Target, a barrier-to-autointegration factor-like protein from Protostomia: MSTTSQKRRNFVSEPMGNKHVSTLPGIGEALGERLERRGYDKASKLLGEFLVHNKDKTLFTETLQKNCGANRKQASDCYDALKDWSDAFL

Starting antibody Fv: VH: EVQLVQSGAEVKKPGESLKISCKGSGYAFAKYATAWVRQMPGKGLEWMGMIEPGLNYIRYSPSFQGQVTISADKSITTAYLQWSSLKASDTAMYYCARHDYENLRGLDYWGQGTLVTVSS VL: DIVMTQTPLSSPVTLGQPASISCRSSQSVVKYNGENRLSWLQQRPGQPPRLLIYKASNRFSGVPDRFSGSGAGTDFTLKISRVEAEDVGVYYCMQDKQLPYTFGGGTKVEIK

This is the structural model for those sequences.
């Protein structure tokens, strides 16, 4: 069982609350720092971007890559976690 | 080796424009933020803002927002600090410095400084 | 903005004796992961600043082991165990916990 797999299970299994943006799968310390500098310190602010893009995977992942330099896998992992969380709690 | 080399000293009059440069080498310039720091004569250090060229992302300290323009040219690994209309109070030493994202070591490498003198 | 306050403003020290510099922040510089985002910089006369210590206690590459950093939260200390002639200059603390990044006012170390 990988750390990424556990991170996803931990994130999607409970309410988001005030969790730091780096708790999202695909968002590590370096990407989290870049996101904070752009005003996205909490996971909920990336959920906001996800919802603003009407859950469009391409628009969200492109935005994430543009804002913090996430690669395709990192952006996809983040999207999938937000989608799973959204499906479960919204 | 990581190096930041700045353009030479400038003597200007109030109202003139100015663009000073900071060339980075020995690292992936586009992947690091380059910060500008002001040191007024006999004073301490002030963080002015930064640019992350790979993301074309710029942040200013509130004290400097609207006072200067920060930019970069990735093709020549150079960051810039620019005034459209200099004031005598802009007389200072200006440093560029690199911000390390991988080990989060703050401002780990610094340029040699560019002295800007603005006088009538 | 996080205000960084350094004491003393000036520290005249006999060659070979220790020096101690304090930095206090107006609010915590601790990141979400427990790291203290506090750096120490040295500026020798006529030279640019250089990094000495990052994350409160980690020496940067090439920094002699007579320099050490300690502290947490809002209170931090830089120590020079045996001051040498080349240590003359102004020392600054800096926080990079949150924007805008801010510096202390500086502490001048000089040989008396």
């Amino acid at each position: 069982m990988s750390t990424t797999s556990q991170k996803r299970r931990n994130f999607v299994s409970e309410p988001m609350g005030n969790k730091h943006v780096s708790t999202l799968p695909g968002i590590g310390e370096a990407l989290g720092e870049r996101l904070e500098r752009r005003g996205y310190d909490k996971a909920s602010k990336l959920l906001g971007e996800f919802l603003v893009h009407n859950k469009d995977k391409t628009l969200f992942t492109e935005t994430l890559q543009k804002n913090c330099g996430a690669n395709r896998k990192q952006a996809s992992d983040c999207y999938d976690a937000l989608k799973d969380w959204s499906d479960a709690f919204l | 080796e990581v190096q930041l080399v700045q353009s030479g000293a400038e003597v200007k009059k109030p109202g003139e424009s100015l663009k000073i440069s900071c060339k980075g080498s020995g690292y992936a310039f586009a992947k690091y933020a380059t910060a500008w720091v002001r040191q007024m004569p006999g004073k301490g250090l002030e963080w002015m803002g930064m640019i992350e060229p790979g993301l074309n992302y710029i942040r200013y300290s509130p004290s400097f927002q609207g006072q200067v323009t920060i930019s970069a040219d990735k093709s020549i690994t150079t960051a810039y600090l620019q005034w459209s209309s200099l004031k005598a109070s802009d007389t200072a030493m200006y440093y560029c410095a690199r911000h390390d994202y991988e080990n989060l070591r703050g401002l780990d490498y610094w340029g040699q400084g560019t002295l800007v003198t603005v006088s009538s | 903005d996080i205000v960084m306050t350094q004491t003393p403003l000036s520290s005249p020290v006999t060659l070979g004796q220790p020096a101690s510099i304090s930095c206090r922040s107006s609010q915590s510089v601790v990141k979400y992961n427990g790291e203290n985002r506090l750096s120490w910089l040295q500026q020798r006369p006529g030279q640019p600043p250089r990094l000495l210590i990052y994350k409160a206690s980690n020496r940067f590459s090439g920094v002699p082991d007579r320099f050490s950093g300690s502290g947490a939260g809002t209170d931090f200390t830089l120590k020079i165990s045996r001051v040498e002639a080349e240590d003359v200059g102004v020392y600054y603390c800096m926080q990079d916990k949150q924007l805008p990044y801010t510096f202390g006012g500086g502490t001048k170390v000089e040989i008396k």

The site is mostly helical. On the target, acidic Glu29, Glu33 and Glu36 lie alongside basic Arg34, Arg37 and Arg38, with His20, Ser22, Ala30 and Gln65 to Gly69 completing the surface. Antibody residues are marked HC (heavy chain) or LC (light chain) and numbered sequentially along each chain. All structures and binding effects here are computed, not measured. Each candidate is made from, and compared with, the best design so far, called the parent sequence.

## Candidate 1

What is the effect of HC p.Glu52His / HC p.Tyr57Trp / LC p.Glu35Arg?

Prediction: The calculation disfavors it, and the parent sequence stays. In the parent, HC Glu52 forms a salt bridge with target Arg34, HC Tyr57 rests against target Arg37 and Arg38, and LC Glu35 sits near the like-charged target Glu29. Losing the bridge may outweigh any relief of that repulsion, but the candidate cannot be placed reliably, so its contacts are unknown.

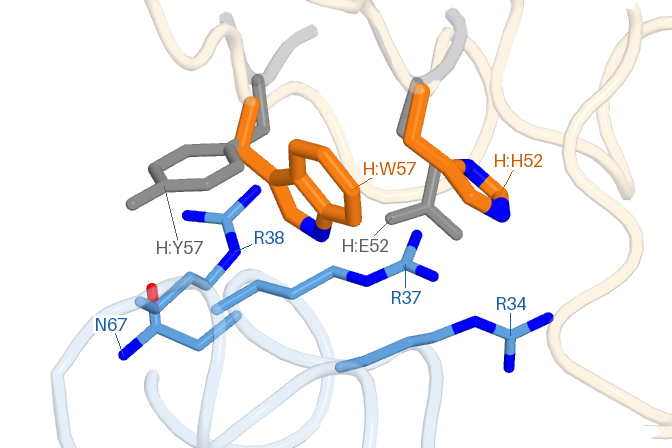
HC p.Tyr57Trp / HC p.Glu52His overlaid on the parent's pose, with old side chains gray, new ones orange, and target Arg34, Arg37, Arg38 and Asn67 blue. In every panel, a dashed line is a polar contact in that particular model; the text goes by what most predictions agree on, which may be fewer bonds.

## Candidate 2

How does HC p.Met50His / HC p.Tyr57Leu / LC p.Arg37Asn fare?

Prediction: It is less likely to bind, by the model, and is dropped. HC Met50 and HC Tyr57 both lie against target Arg37 in the parent, while LC Arg37 pairs with target Glu33. Packing and charge pairing may both suffer, although no dependable structure emerges to show it.

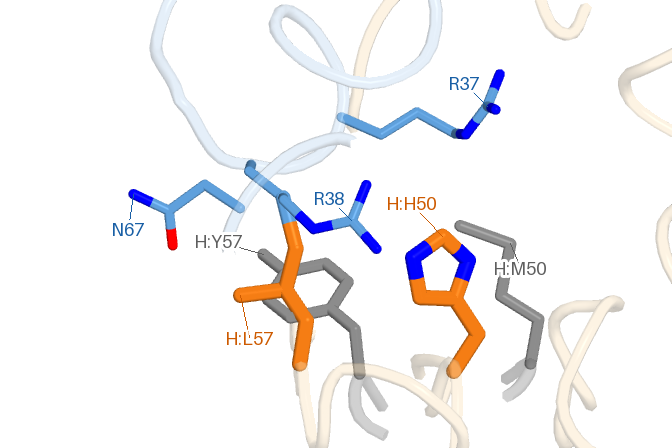
HC p.Tyr57Leu / HC p.Met50His near target Arg37, Arg38 and Asn67.

## Candidate 3

What follows from HC p.Tyr101Thr, in CDR-H3?

Prediction: It is predicted to improve binding greatly, and this candidate becomes the parent sequence. The tyrosine lies across target Glu33, Arg34 and Arg37 and hydrogen-bonds to the last; threonine instead hydrogen-bonds to target Arg34.

Other contacts shift too. Target Arg34 gains a salt bridge with HC Glu102 and packing from HC Leu55, LC Lys55 pairs with target Glu29, and LC Arg37 no longer sits close to the like-charged target Arg37. The smaller side chain probably lets the surrounding loops settle where their charges match better.

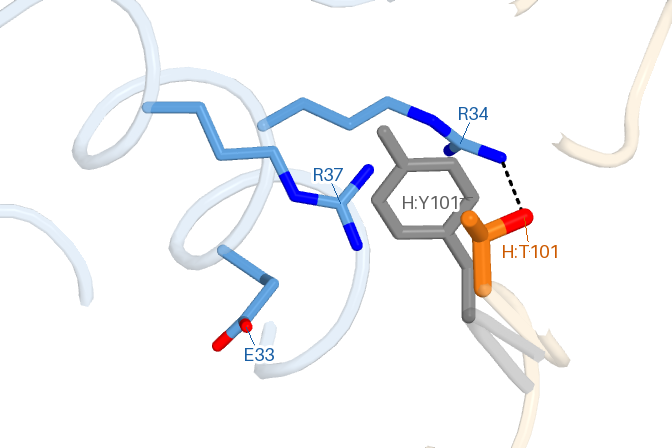
HC p.Tyr101Thr with target Glu33, Arg34 and Arg37.

## Candidate 4

How does LC p.Arg37Glu / LC p.Lys55Arg / LC p.Tyr101Gly compare with the parent?

Prediction: The calculation strongly disfavors it, so it is set aside. In the parent, LC Arg37 and LC Lys55 pair with target Glu33 and Glu29 respectively, and LC Tyr101 hydrogen-bonds to target Arg37. The new arrangement is uncertain, but glutamate could repel target Glu33, and glycine has no side chain to offer a hydrogen bond.

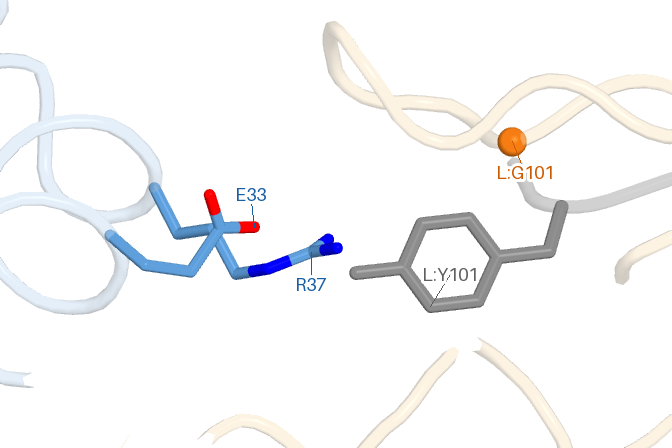
LC p.Tyr101Gly beside target Glu33 and Arg37.

## Candidate 5

What does LC p.Tyr32His do in CDR-L1?

Prediction: The predicted effect is about neutral, and the parent sequence stands. Tyrosine contacts target His20 and Ser22, with a hydrogen bond to the serine. Histidine stays against target His20 and hydrogen-bonds to target His20, Ser22 and Glu29. The added bonds bring no clear gain, perhaps because polar groups must give up water to form them.

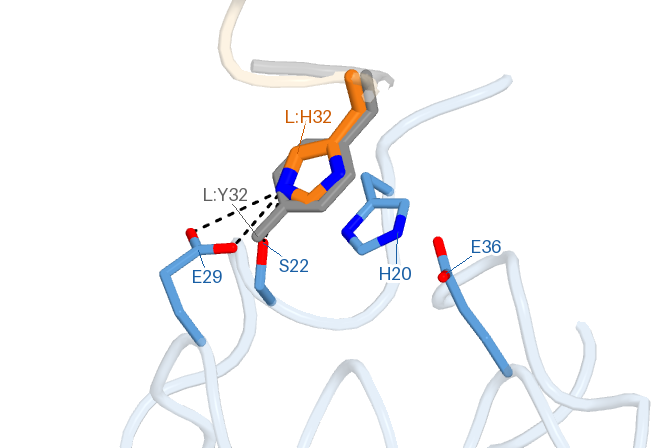
LC p.Tyr32His among target His20, Ser22, Glu29 and Glu36.

## Candidate 6

What happens with LC p.Lys31Asn?

Prediction: It is predicted to impair binding severely, so lysine stays. This CDR-L1 residue forms salt bridges with target Glu33 and Glu36, about a helical turn apart. With the shorter, neutral asparagine, the model finds no convincing placement, suggesting that the lysine's charge and reach anchor the light chain.

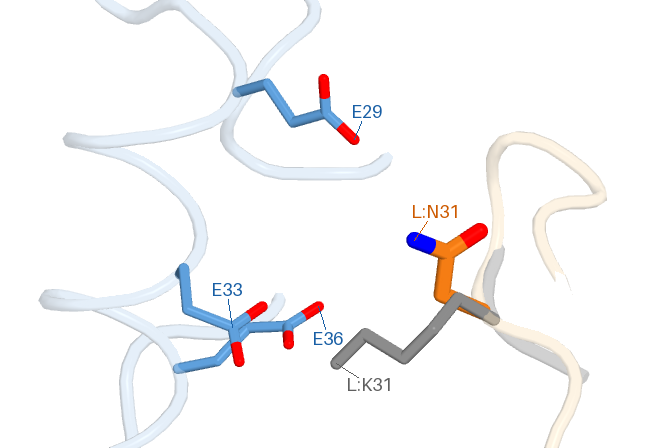
LC p.Lys31Asn overlaid on the parent's pose, near target Glu29, Glu33 and Glu36.

## Candidate 7

What is expected of HC p.Met50Gln / HC p.Thr101Ser / HC p.Leu104Tyr?

Prediction: By the model, it is much less likely to bind, and it is not kept. The parent has HC Met50 against target Arg37, HC Thr101 hydrogen-bonded to target Arg34, and HC Leu104 against target Glu29 and Glu33. Serine keeps a hydroxyl, whereas tyrosine may crowd the helix and glutamine adds polarity. With the complex unresolved, no one substitution can be blamed.

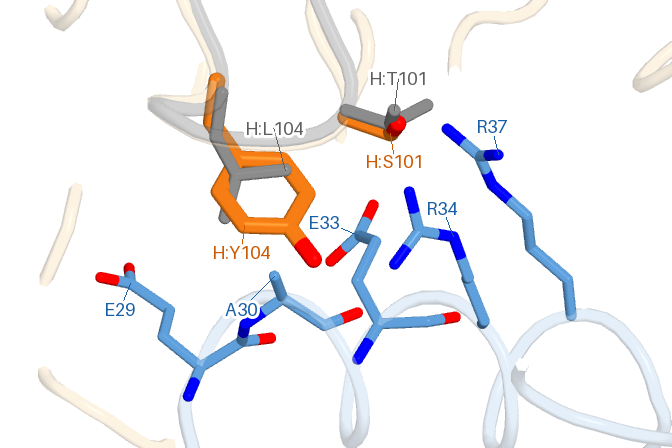
HC p.Leu104Tyr / HC p.Thr101Ser on the parent's pose, with target Glu29, Ala30, Glu33, Arg34 and Arg37.

## Candidate 8

How does the model treat HC p.Arg59Tyr / LC p.Arg37Ser / LC p.Tyr101Arg?

Prediction: The predicted effect is strongly negative, leaving the parent in place. HC Arg59 only grazes target Arg37, but the light-chain substitutions remove side chains that bond to target Glu33 and Arg37. An arginine at LC 101 could also repel target Arg37, though there is no trustworthy structure to confirm this.

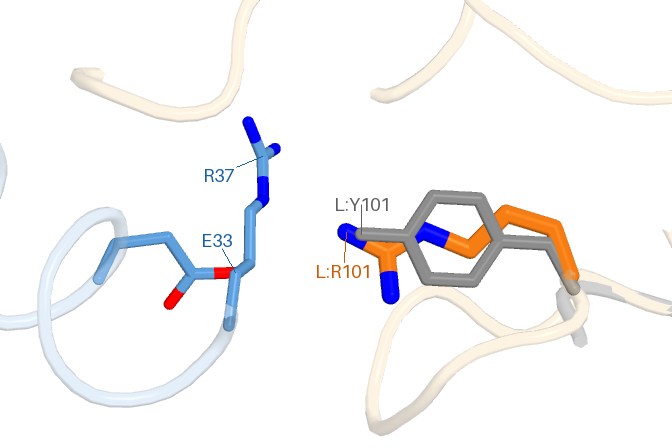
LC p.Tyr101Arg on the parent's pose, beside target Glu33 and Arg37.

## Candidate 9

What comes of HC p.Asn56Asp / HC p.His99Val / LC p.Tyr32His?

Prediction: It is favored by the calculation, and all three substitutions enter the parent sequence. Before and after, HC 56 and HC 99 make only marginal contact with target Arg38 and Arg37 respectively. LC His32 keeps the tyrosine's packing against target His20, gives up target Ser22, and hydrogen-bonds to target His20 and Glu29. That glutamate loses both its unfavorable neighbor LC Glu35 and its bridge to LC Lys55.

Because the histidine alone is neutral, the gain probably involves one or both heavy-chain changes. Aspartate may suit the basic patch, but the contacts do not settle this.

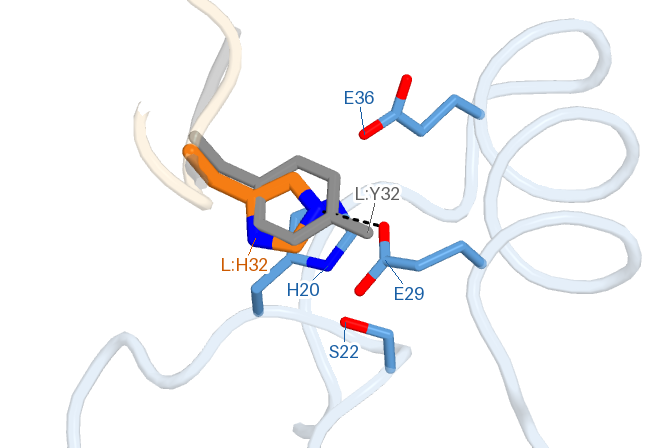
LC p.Tyr32His with target His20, Ser22, Glu29 and Glu36.

## Candidate 10

Where does HC p.Glu52Gln / LC p.Lys31Asn / LC p.Asn33Lys stand?

Prediction: It is heavily disfavored by the calculation and goes no further. In the parent, HC Glu52 bridges target Arg34 and Arg37, LC Lys31 bridges target Glu33 and Glu36, and LC Asn33 hydrogen-bonds to target Glu29. Both bridging charges are removed, and no clear binding mode remains. Candidate 6 suggests that losing LC Lys31 could be enough.

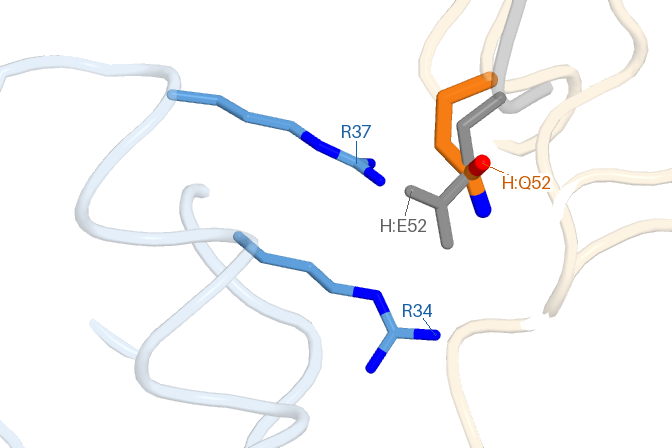
HC p.Glu52Gln overlaid on the parent's pose, with target Arg34 and Arg37.

## Candidate 11

What is the effect of LC p.His32Arg?

Prediction: Binding is predicted to be greatly impaired, and histidine is retained. Arginine still lies against target His20 but lacks the hydrogen bonds to target His20 and Glu29. Target Glu33 also loses its bridge to LC Lys31 and its packing with HC Leu104. New packing, of HC Leu104 with target Ala30 and LC Asn33 with target Glu29, does not compensate. A long, positive side chain here may unsettle the neighboring lysine.

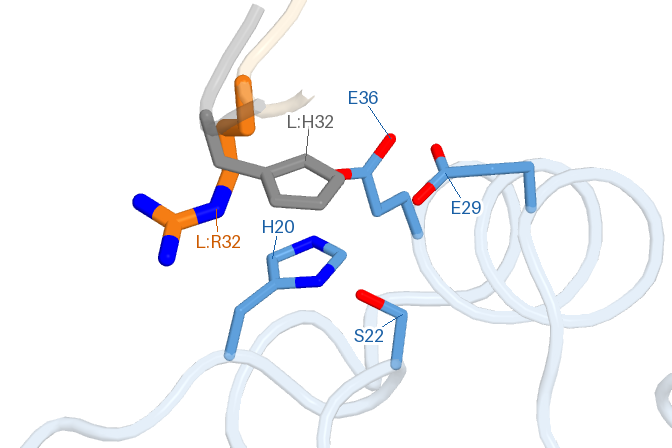
LC p.His32Arg near target His20, Ser22, Glu29 and Glu36.

## Candidate 12

How does HC p.Tyr57Val, in CDR-H2, fare?

Prediction: The model makes it far less likely to bind, so tyrosine stays. The ring spans target Arg37 and Arg38, whereas valine reaches only the latter. HC Glu52 loses its packing against target Arg34, and LC His32 its hydrogen bond to target His20, although HC Leu55 and LC Asn33 gain packing with target Asn67 and Glu29 respectively. Valine seems too short to cover both arginines.

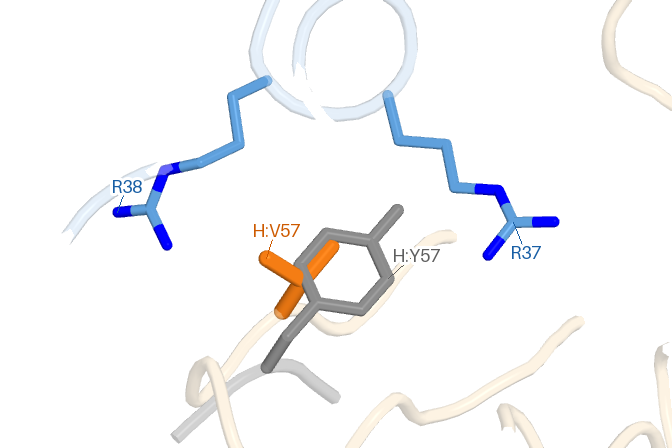
HC p.Tyr57Val beside target Arg37 and Arg38.

## Candidate 13

What happens with HC p.Tyr32Leu / LC p.Leu99Gln?

Prediction: The predicted effect is positive, and the pair joins the parent sequence. HC Tyr32 has no consistent target contact, and its replacement just brushes target Arg34. At LC 99, leucine and glutamine alike only skim target Arg37. HC Glu52 gains packing against that arginine, so the benefit may be indirect; the substituted residues' own contacts explain little.

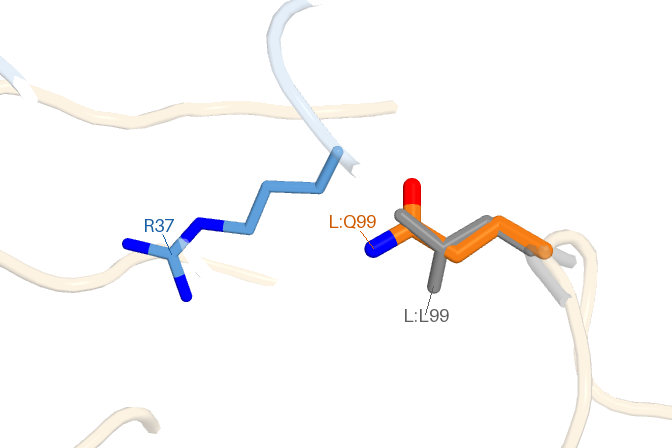
LC p.Leu99Gln next to target Arg37.

## Candidate 14

What follows from HC p.Tyr57Ile / HC p.Thr101Tyr?

Prediction: The calculation strongly disfavors the pair, and neither is kept. It removes the ring lying across target Arg37 and Arg38 and the threonine bonded to target Arg34. The new contacts cannot be assigned, but candidates 3 and 12 suggest that both bulk at HC 101 and a shorter side chain at HC 57 are costly.

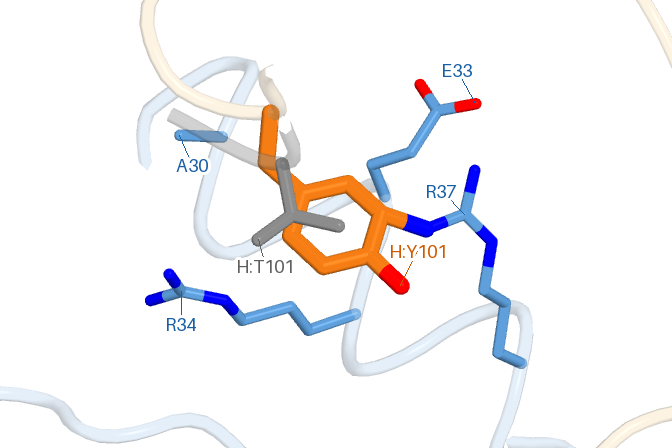
HC p.Thr101Tyr with target Ala30, Glu33, Arg34 and Arg37.

## Candidate 15

What does LC p.Lys31Asn do in the current parent sequence?

Prediction: Its predicted effect is strongly negative, and the parent is unchanged. The lysine still bridges target Glu33 and Glu36, and without it the antibody again has no well-defined position. The intervening substitutions apparently leave this dependence intact.

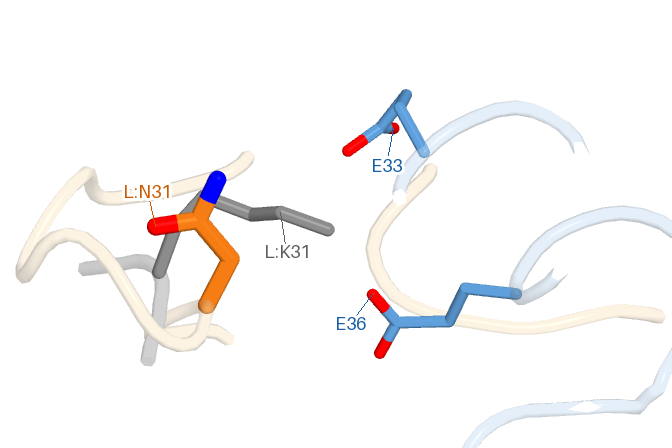
LC p.Lys31Asn near target Glu33 and Glu36.

## The resulting design

Candidate 13 is the best overall, and the calculation strongly favors it over the start. It carries HC p.Tyr32Leu / HC p.Asn56Asp / HC p.His99Val / HC p.Tyr101Thr / LC p.Tyr32His / LC p.Leu99Gln, and its interface is modelled with confidence.

Its sequence: VH: EVQLVQSGAEVKKPGESLKISCKGSGYAFAKLATAWVRQMPGKGLEWMGMIEPGLDYIRYSPSFQGQVTISADKSITTAYLQWSSLKASDTAMYYCARVDTENLRGLDYWGQGTLVTVSS VL: DIVMTQTPLSSPVTLGQPASISCRSSQSVVKHNGENRLSWLQQRPGQPPRLLIYKASNRFSGVPDRFSGSGAGTDFTLKISRVEAEDVGVYYCMQDKQQPYTFGGGTKVEIK

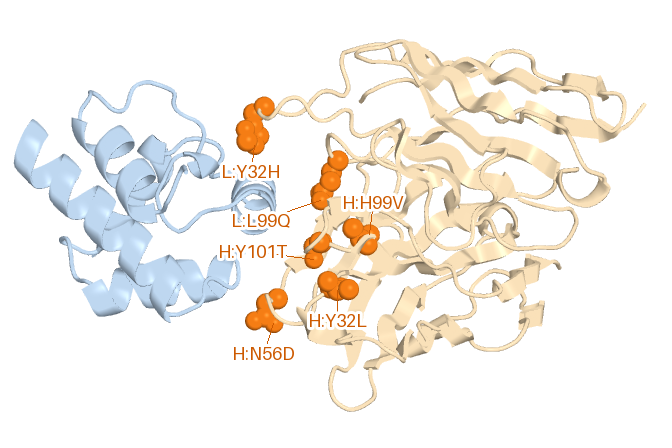
The whole final complex, with the target pale blue, the antibody pale orange and side chains that differ from the start as orange spheres.

The predictions favor a binder that meets each charged patch with the opposite charge. On the acidic side, LC Lys31 pairs with target Glu33 and Glu36, and LC Arg37 with target Glu33. On the basic side, HC Glu52 pairs with target Arg34 and Arg37, and HC Glu102 with target Arg34. The evidence is clearest for LC Lys31, the only one of these changed alone.

They also favor small, polar threonine at HC 101, a tyrosine ring at HC 57 across target Arg37 and Arg38, and histidine or tyrosine at LC 32 against target His20. HC Leu55 and HC Leu104 supply nonpolar packing, and LC Asn33 a hydrogen bond to target Glu29. By the model, the changes to avoid are neutralizing LC Lys31, putting arginine at LC 32, shortening HC Tyr57 and placing a bulky tyrosine at HC 101.